Interviewer: An arginine wedged between a phenylalanine and a tyrosine marks one end of this site on xylulose kinase from Bacteroidales, and the binder is an 80-residue minibinder.

The target sequence is: MKKSDNKNSNRIADAEQLTKEVQAIHSEMKVFEDAYKKETASLKQKIVQLEEDFLNRWLVDSTGRPVCKGMTIEKNGKRFKVIDRHQQFLFRYLGNARVSVLPEGKKRTLDIFPSELVEFTIVDLV

The starting binder is: SLEIELAQLKDEYKKLQAYKKDLKARIADKKEAIKDDPDQAEHNEKNIAHVEGFLAEAKQFLIDVKAEIAEVEAQIAASQ

Folding the sequences together gives this model.
């Protein structure tokens, strides 16, 4: 029995065992990394939905309908296109929900806050 | 833990600082809008008043959060 052959075989077996163990650890780490990415994306989507539910509740017109991006609203015969909806969702709620609107024929947007928005009415355009 | 609470407070402070900066920028933008569109000056002035109220609130929250950070830091120091 050749000792040099056994010595090389032991070194190869040790290296293969080490490689296998390292590869197993990397595989386990990848499972956690993938799960983290998936769970984080799911949680971000839940946040988006909660924020949308809040905006739909607080930003309503004279009939209680949610005022959304792309709609046209009217007050005193004047029309405004809804460009966006805004709220800063911080640990401490600050209450600055509003719609950003473009008055018909104007180039600059204005903000309409919830207490004022209830005086506007959504216009169904054909 | 106190360390997690501290990290959350510091994150809130940073976000409030960014929010305050945004509110100041919105006020400046509305003041420029008054110059560009005098026909809507009254509405833009109302918007400024709203945002100035939010700015005052944000400044108070920054004071409050800073005090909470100091309190938690003192508790951590006392536990070491």
């Amino acid at each position: 029995m050749k000792k040099s052959d056994n010595k090389n075989s032991n070194r190869i077996a040790d290296a293969e065992q080490l490689t296998k163990e390292v590869q197993a650890i990397h595989s386990e780490m990848k499972v956690f990394e993938d799960a983290y990415k998936k769970e984080t994306a799911s949680l971000k989507q839940k946040i988006v939905q909660l924020e949308e539910d809040f905006l739909n509740r607080w930003l309503v017109d004279s009939t209680g309908r949610p005022v959304c991006k792309g709609m046209t609203i009217e007050k005193n015969g004047k029309r405004f296109k809804v460009i966006d909806r805004h709220q800063q969702f911080l640990f401490r709620y600050l209450g600055n929900a509003r719609v950003s609107v473009l008055p018909e024929g104007k180039k600059r947007t204005l903000d309409i806050f919830p207490s004022e928005l209830v005086e506007f009415t959504i216009v169904d355009l054909v | 833990s106190l360390e997690i609470e501290l990290a959350q407070l510091k994150d809130e402070y940073k976000k409030l600082q960014a929010y305050k900066k945004d509110l100041k920028a919105r006020i400046a933008d509305k003041k420029e809008a008054i110059k560009d569109d005098p026909d809507q000056a009254e509405h833009n002035e109302k918007n400024i008043a709203h945002v100035e109220g939010f700015l005052a609130e944000a400044k108070q929250f920054l004071i409050d959060v800073k005090a909470e950070i100091a309190e938690v830091e003192a508790q951590i120091a006392a536990s070491q």

How do they meet?

Designer: Every structure here is predicted, and every effect comes from a computed assessment of the interface, with nothing measured. The binder is two helices joined by a loop. Its E12, F61, V65 and E68 surround that arginine, target R92. Midway along, binder Y19 and F54 lie against a surface that includes target L90, L94, N96 and F113. Around the binder's loop, acidic side chains pair with target K106 and R108.

Interviewer: What does H43V, early in the binder's second helix, do?

Designer: Computed binding stays about level, so the start remains the working design. The histidine rests on target L110 and hydrogen bonds to the backbone of D111. Valine keeps only the leucine contact, while binder H50 gains a hydrogen bond to target E116, which may offset the loss.

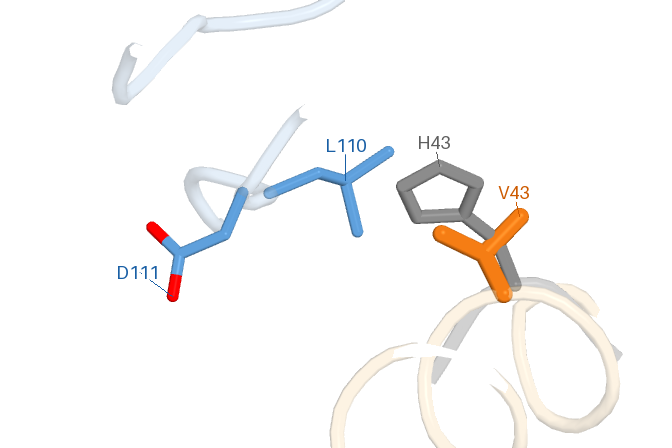
H43V is shown with the old side chain in gray, the new one in orange, and target L110 and D111 in blue. Throughout, dashed lines are the polar contacts of just the one model drawn; the text counts only contacts that most of the models share.

Interviewer: And R26Q, in the first helix?

Designer: Computed binding goes up, and this becomes the working design. The arginine forms a salt bridge with target D111 but sits near another positive charge, target R98. Glutamine hardly reaches either, and binder K30 takes over the bridge to D111. The likely benefit is less repulsion, with the aspartate still paired.

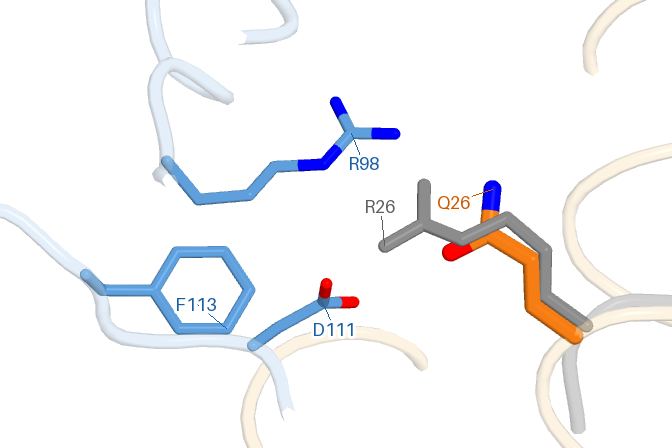
R26Q is shown with target R98, D111 and F113.

Interviewer: What about N47F, in the second helix?

Designer: It brings computed binding down and is dropped. The asparagine hydrogen bonds to the backbone of target D111. Phenylalanine lies against target R98, D111 and F113 but cannot make that bond, and binder H50 loses its bond to target E116. Broader contact apparently fails to repay those polar losses.

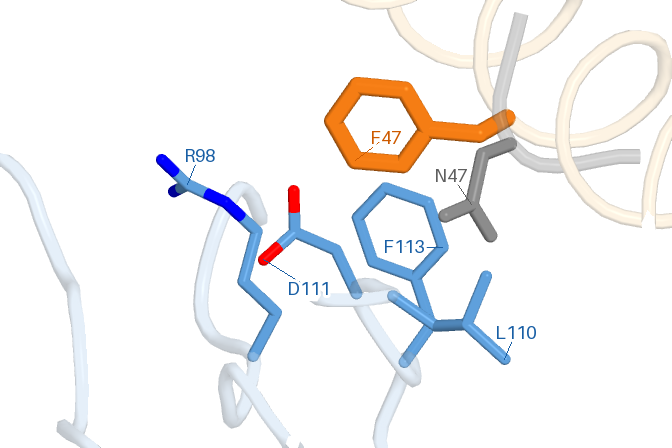
N47F appears among target R98, L110, D111 and F113.

Interviewer: And N47R at the same position?

Designer: Computed binding falls sharply, so N47 stays. The prediction cannot place this design on the target with confidence, leaving no new contacts to interpret. Both replacements are much larger than asparagine, which suggests this spot suits a short side chain able to bond to the target's backbone.

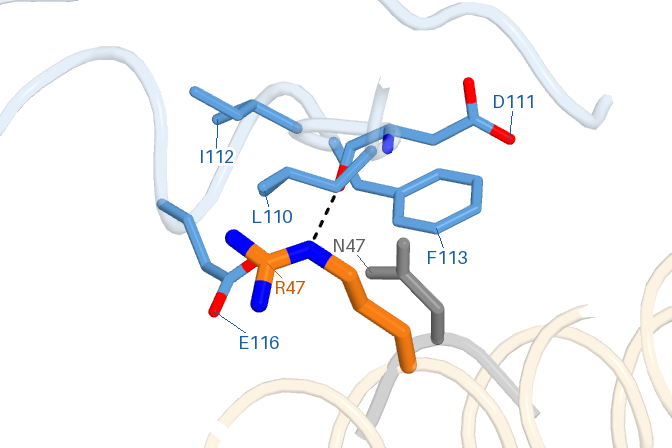
N47R is drawn with target L110, D111, I112, F113 and E116.

Interviewer: How does A33I fare, late in the first helix?

Designer: Computed binding goes down, and alanine is retained. Either side chain touches target R108, but with isoleucine the salt bridge from binder D29 to that arginine disappears. The branched bulk may push R108 out of its preferred position.

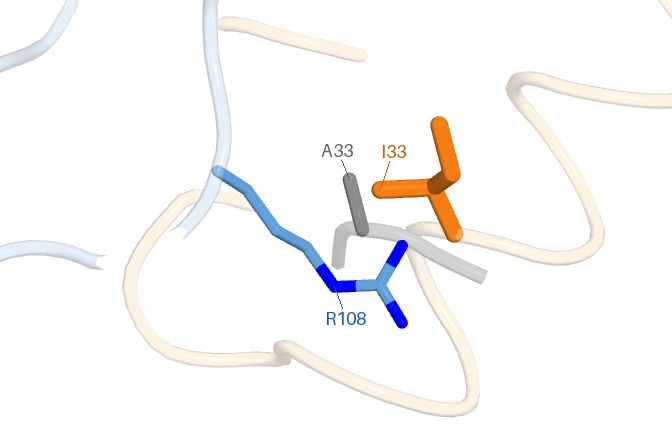
A33I is shown beside target R108.

Interviewer: What happens with N44V, in the second helix?

Designer: There is no real change in computed binding, and it isn't kept. Asparagine and valine both only graze target L110, so the more hydrophobic side chain seems to find little to bury.

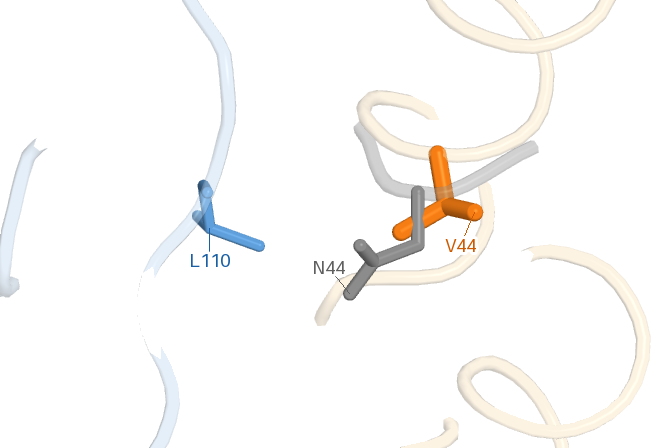
N44V is shown near target L110.

Interviewer: And H50R, further along that helix?

Designer: That sends computed binding up, and it joins R26Q in the working design. Histidine leans on target F113 and hydrogen bonds to E116. Arginine keeps the ring contact and turns the hydrogen bond into a salt bridge. A dependable positive charge probably suits the glutamate better than a mostly neutral histidine does.

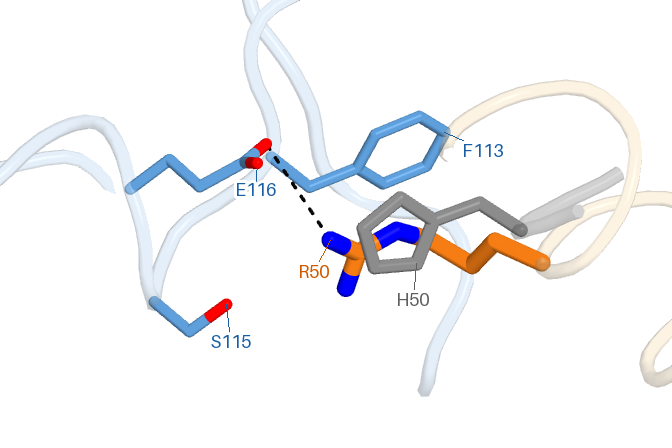
H50R appears with target F113, S115 and E116.

Interviewer: What does the charge reversal E57R do, also in the second helix?

Designer: Computed binding holds steady, and the working design keeps E57. Glutamate scarcely meets target Y93, whereas arginine settles against it, but that added contact brings no evident benefit.

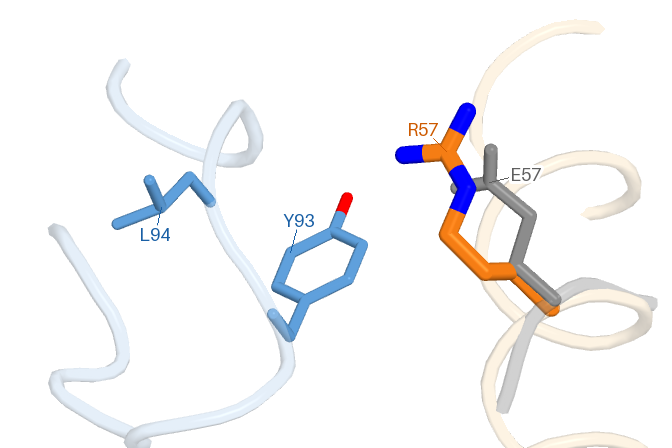
E57R is drawn beside target Y93 and L94.

Interviewer: And E12D, early in the first helix?

Designer: It leaves computed binding about the same and is set aside. In the working design, glutamate touches target L90 and F91 and hydrogen bonds to the F91 backbone. The shorter aspartate only brushes F91, and binder F61 and V65 lose touch with target R92. This end appears to tolerate some loosening.

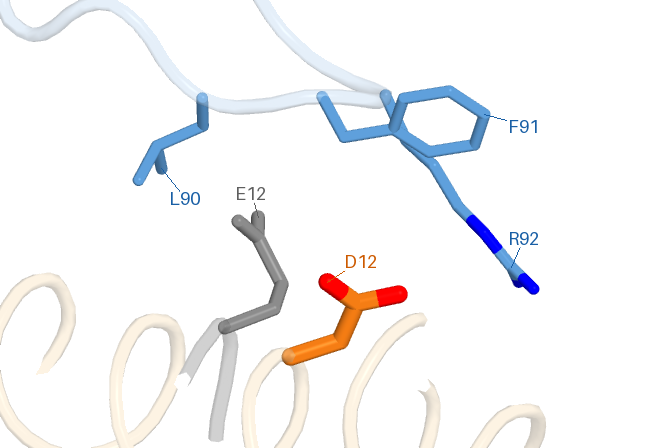
E12D is shown with target L90, F91 and R92.

Interviewer: How about V65Y, late in the second helix?

Designer: Computed binding is essentially unmoved, so valine stays. Tyrosine sits against target R92 as valine does, while binder F61 loses its contact there. One contact may simply be substituting for another.

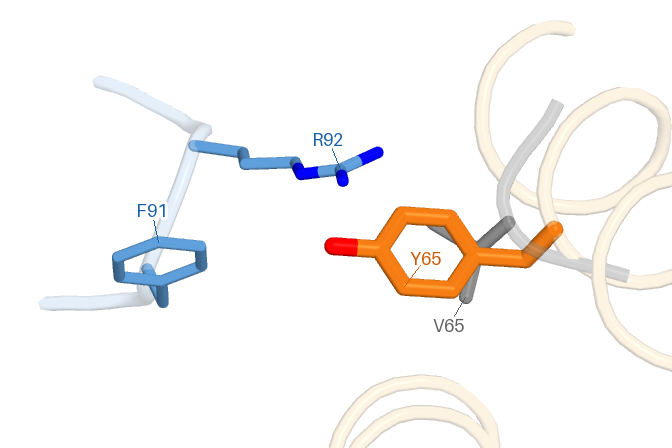
V65Y appears beside target F91 and R92.

Interviewer: Back at binder position 43, what does H43Y give?

Designer: About the same computed binding, so histidine remains. Tyrosine gives up the bond to the target D111 backbone, keeps L110 and reaches F80, while binder D37 picks up target K107. As with valine, that backbone bond from position 43 looks replaceable.

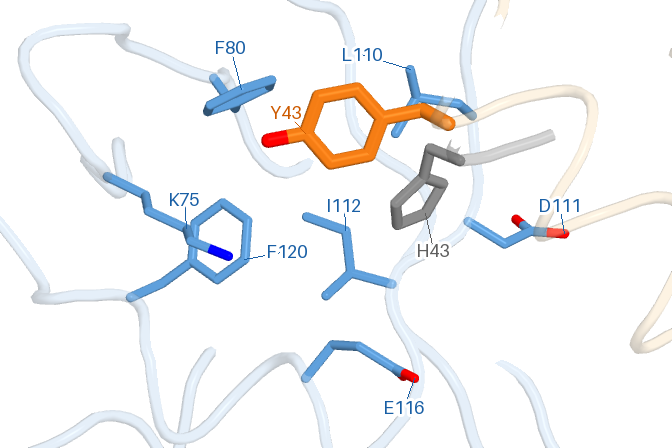
H43Y is shown among target residues including F80, L110, D111 and E116.

Interviewer: What about K30Y/Q40Y/K46R/E57R, spanning both helices and the loop?

Designer: Computed binding goes up by a large margin, and all four enter the working design. Binder Y30 replaces lysine's salt bridge to target D111 with a hydrogen bond and still lies against it. In the loop, where glutamine meets only target L110, Y40 covers F80 and P103 too, a nonpolar patch well suited to a ring. Binder R46 forms a salt bridge with target E116, which lysine hardly reaches. Binder R57 rests on target L94 and hydrogen bonds to its backbone.

Elsewhere, binder Q26 gains a hydrogen bond to target N96, and binder H43 gains one to target E116. No single mutation can take the credit. E57R is neutral alone, so the gain presumably needs some of the others.

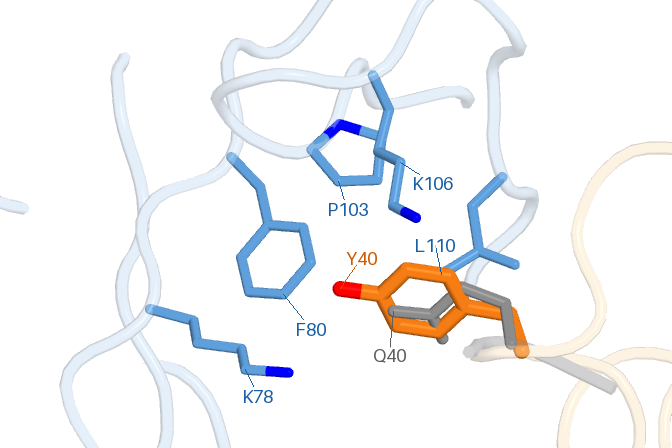
Q40Y is shown with target K78, F80, P103, K106 and L110.

Interviewer: On that background, what does E12Q do?

Designer: Computed binding barely shifts, and E12 is kept. Here the glutamate touches target F91 and forms a salt bridge with R92. Neutral glutamine retains only the F91 contact, so the bridge seems to contribute little.

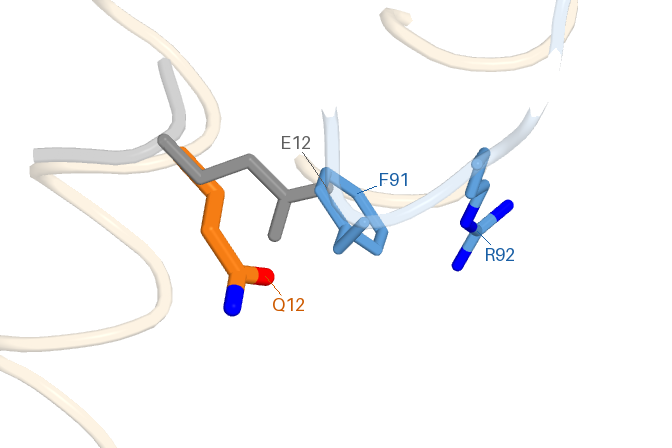
E12Q is drawn with target F91 and R92.

Interviewer: And the design with L16F/L23H/Y40F/N44I?

Designer: Computed binding drops, and none of them is carried forward. In the first helix, F16 adds target Y93 to leucine's contact with L90. Binder H23 hydrogen bonds to target Y93 and presses on N96, which leucine only skims. Binder F40 keeps tyrosine's partners, and I44 closes onto target L110.

Against those gains, binder Y19 loses its hydrogen bond to target N96, and binder Y19 and F54 both come off target L94. The new side chains may disturb the central fit, but the contacts don't single out a cause.

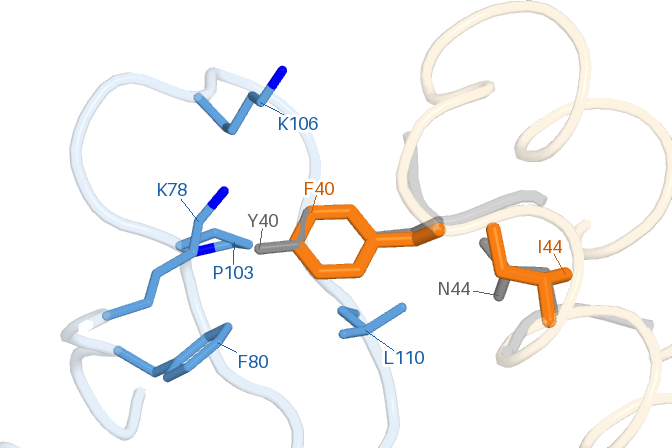
Y40F and N44I appear with target K78, F80, P103, K106 and L110.

Interviewer: What comes of Y19I/Q26M/Y30K/D64L, across both helices?

Designer: This takes computed binding down, so the working design stands. Binder Y19 touches target Q88, L90 and L94 and hydrogen bonds to N96, whereas isoleucine keeps only L90. Binder M26 trades glutamine's bond to target N96 for contact with R98. Binder K30 restores the salt bridge to target D111, and position 64 stays at the fringe of target R92 either way.

The bridge from binder R50 to target E116 also goes, as do the contacts of binder F54 and A58 with target L94. These losses plausibly add up, though their shares can't be separated.

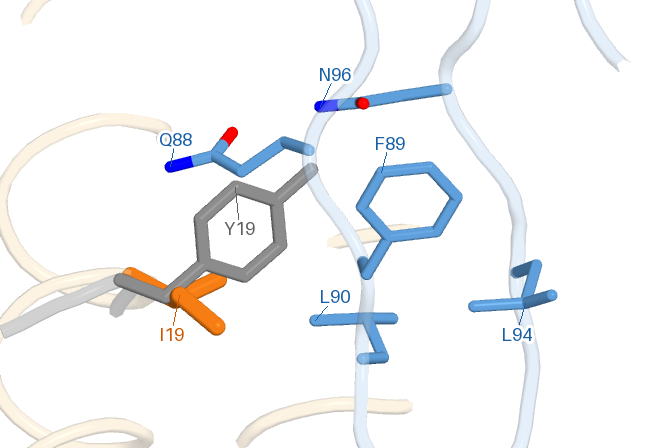
Y19I is shown with target Q88, F89, L90, L94 and N96.

Interviewer: And E12Q/Y19L/F61D/E68Q, again in both helices?

Designer: Computed binding comes out roughly even, and the set isn't adopted. Both glutamines lose the glutamates' salt bridges to target R92 and find no lasting partner. Binder D61, replacing a ring that lies on target R92 and L94, forms its own bridge to R92 and a hydrogen bond to Y93. Binder L19 keeps target L90 and adds Y93 but loses tyrosine's other contacts, and binder R57 loses its backbone bond to target L94. The new interactions may compensate for the old.

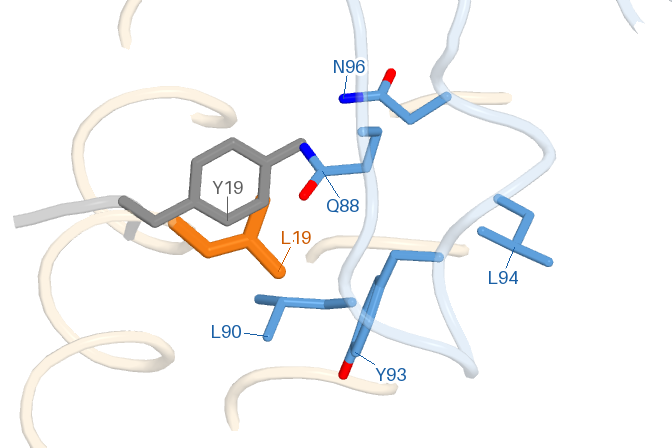
Y19L appears with target Q88, L90, Y93, L94 and N96.

Interviewer: What does D29S do, in the first helix?

Designer: It makes little difference to computed binding, and aspartate stays. Serine gives up the salt bridge to target R108 and hardly touches it. Binder D36 also pairs with that arginine, which may be enough. It also suggests that losing the D29 bridge doesn't by itself explain A33I.

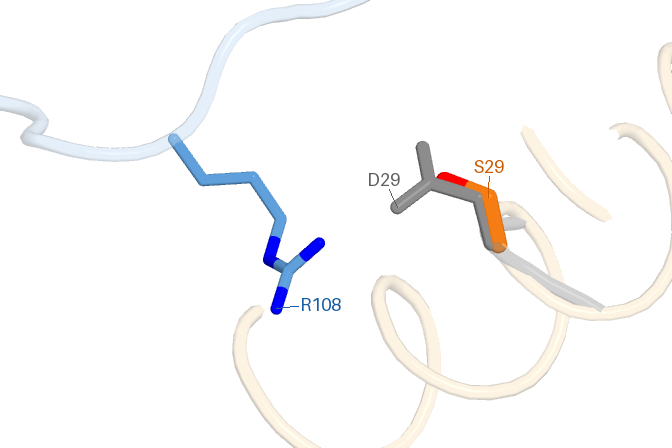
D29S is drawn beside target R108.

Interviewer: And E12M, earlier in that helix?

Designer: Computed binding is flat, so it isn't taken up. Methionine keeps glutamate's contact with target F91 but not its bridge to R92. Binder Y19 loses its bond to target N96, and binder F54 and A58 leave target L94. Similar losses occur in the two combinations that lower computed binding, so they are unlikely to be the whole explanation there.

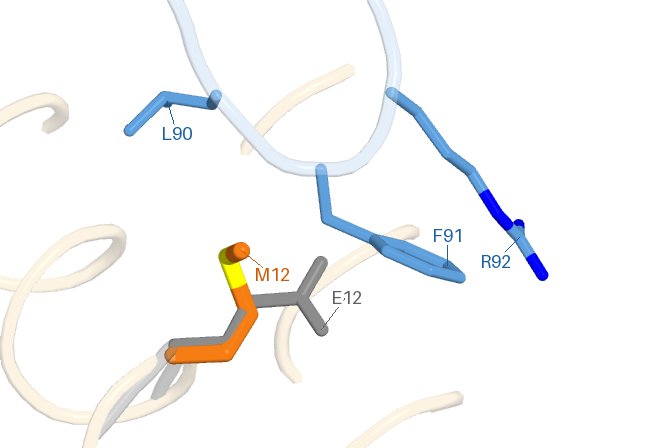
E12M is shown with target L90, F91 and R92.

Interviewer: Which design comes out best overall?

Designer: The one carrying R26Q/K30Y/Q40Y/K46R/H50R/E57R. Its computed binding is far above that of the start, and its interface is predicted with confidence.

Its sequence is: SLEIELAQLKDEYKKLQAYKKDLKAQIADYKEAIKDDPDYAEHNERNIARVEGFLARAKQFLIDVKAEIAEVEAQIAASQ

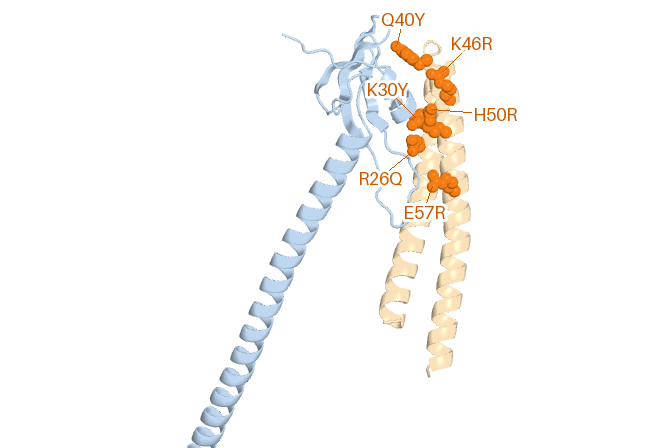
The whole final complex is shown with the target in pale blue, the binder in pale orange, and the side chains that differ from the start as orange spheres.

Interviewer: So what does this target want from a binder?

Designer: From single mutations, the predictions favor neutral glutamine over arginine at binder position 26, near target R98, and arginine at 50, where it reaches both target F113 and E116. They also favor a short hydrogen-bonding asparagine at 47, against the target D111 backbone, and a small alanine at 33, beside target R108.

As a group, they favor tyrosine at 30 for target D111, tyrosine at 40 for the target's F80, P103 and L110 patch, arginine at 46 for target E116, and arginine at 57 for the target L94 backbone. The rings of binder Y19 and F54 cover the middle of the modelled interface, although neither is changed on its own.

The predictions argue against bulky side chains at binder positions 33 and 47, and against a positive charge next to target R98. Binder positions 12, 29, 43 and 65 tolerate the substitutions made there, and prominent as target R92 is, reworking the contacts around it alone brings no computed gain.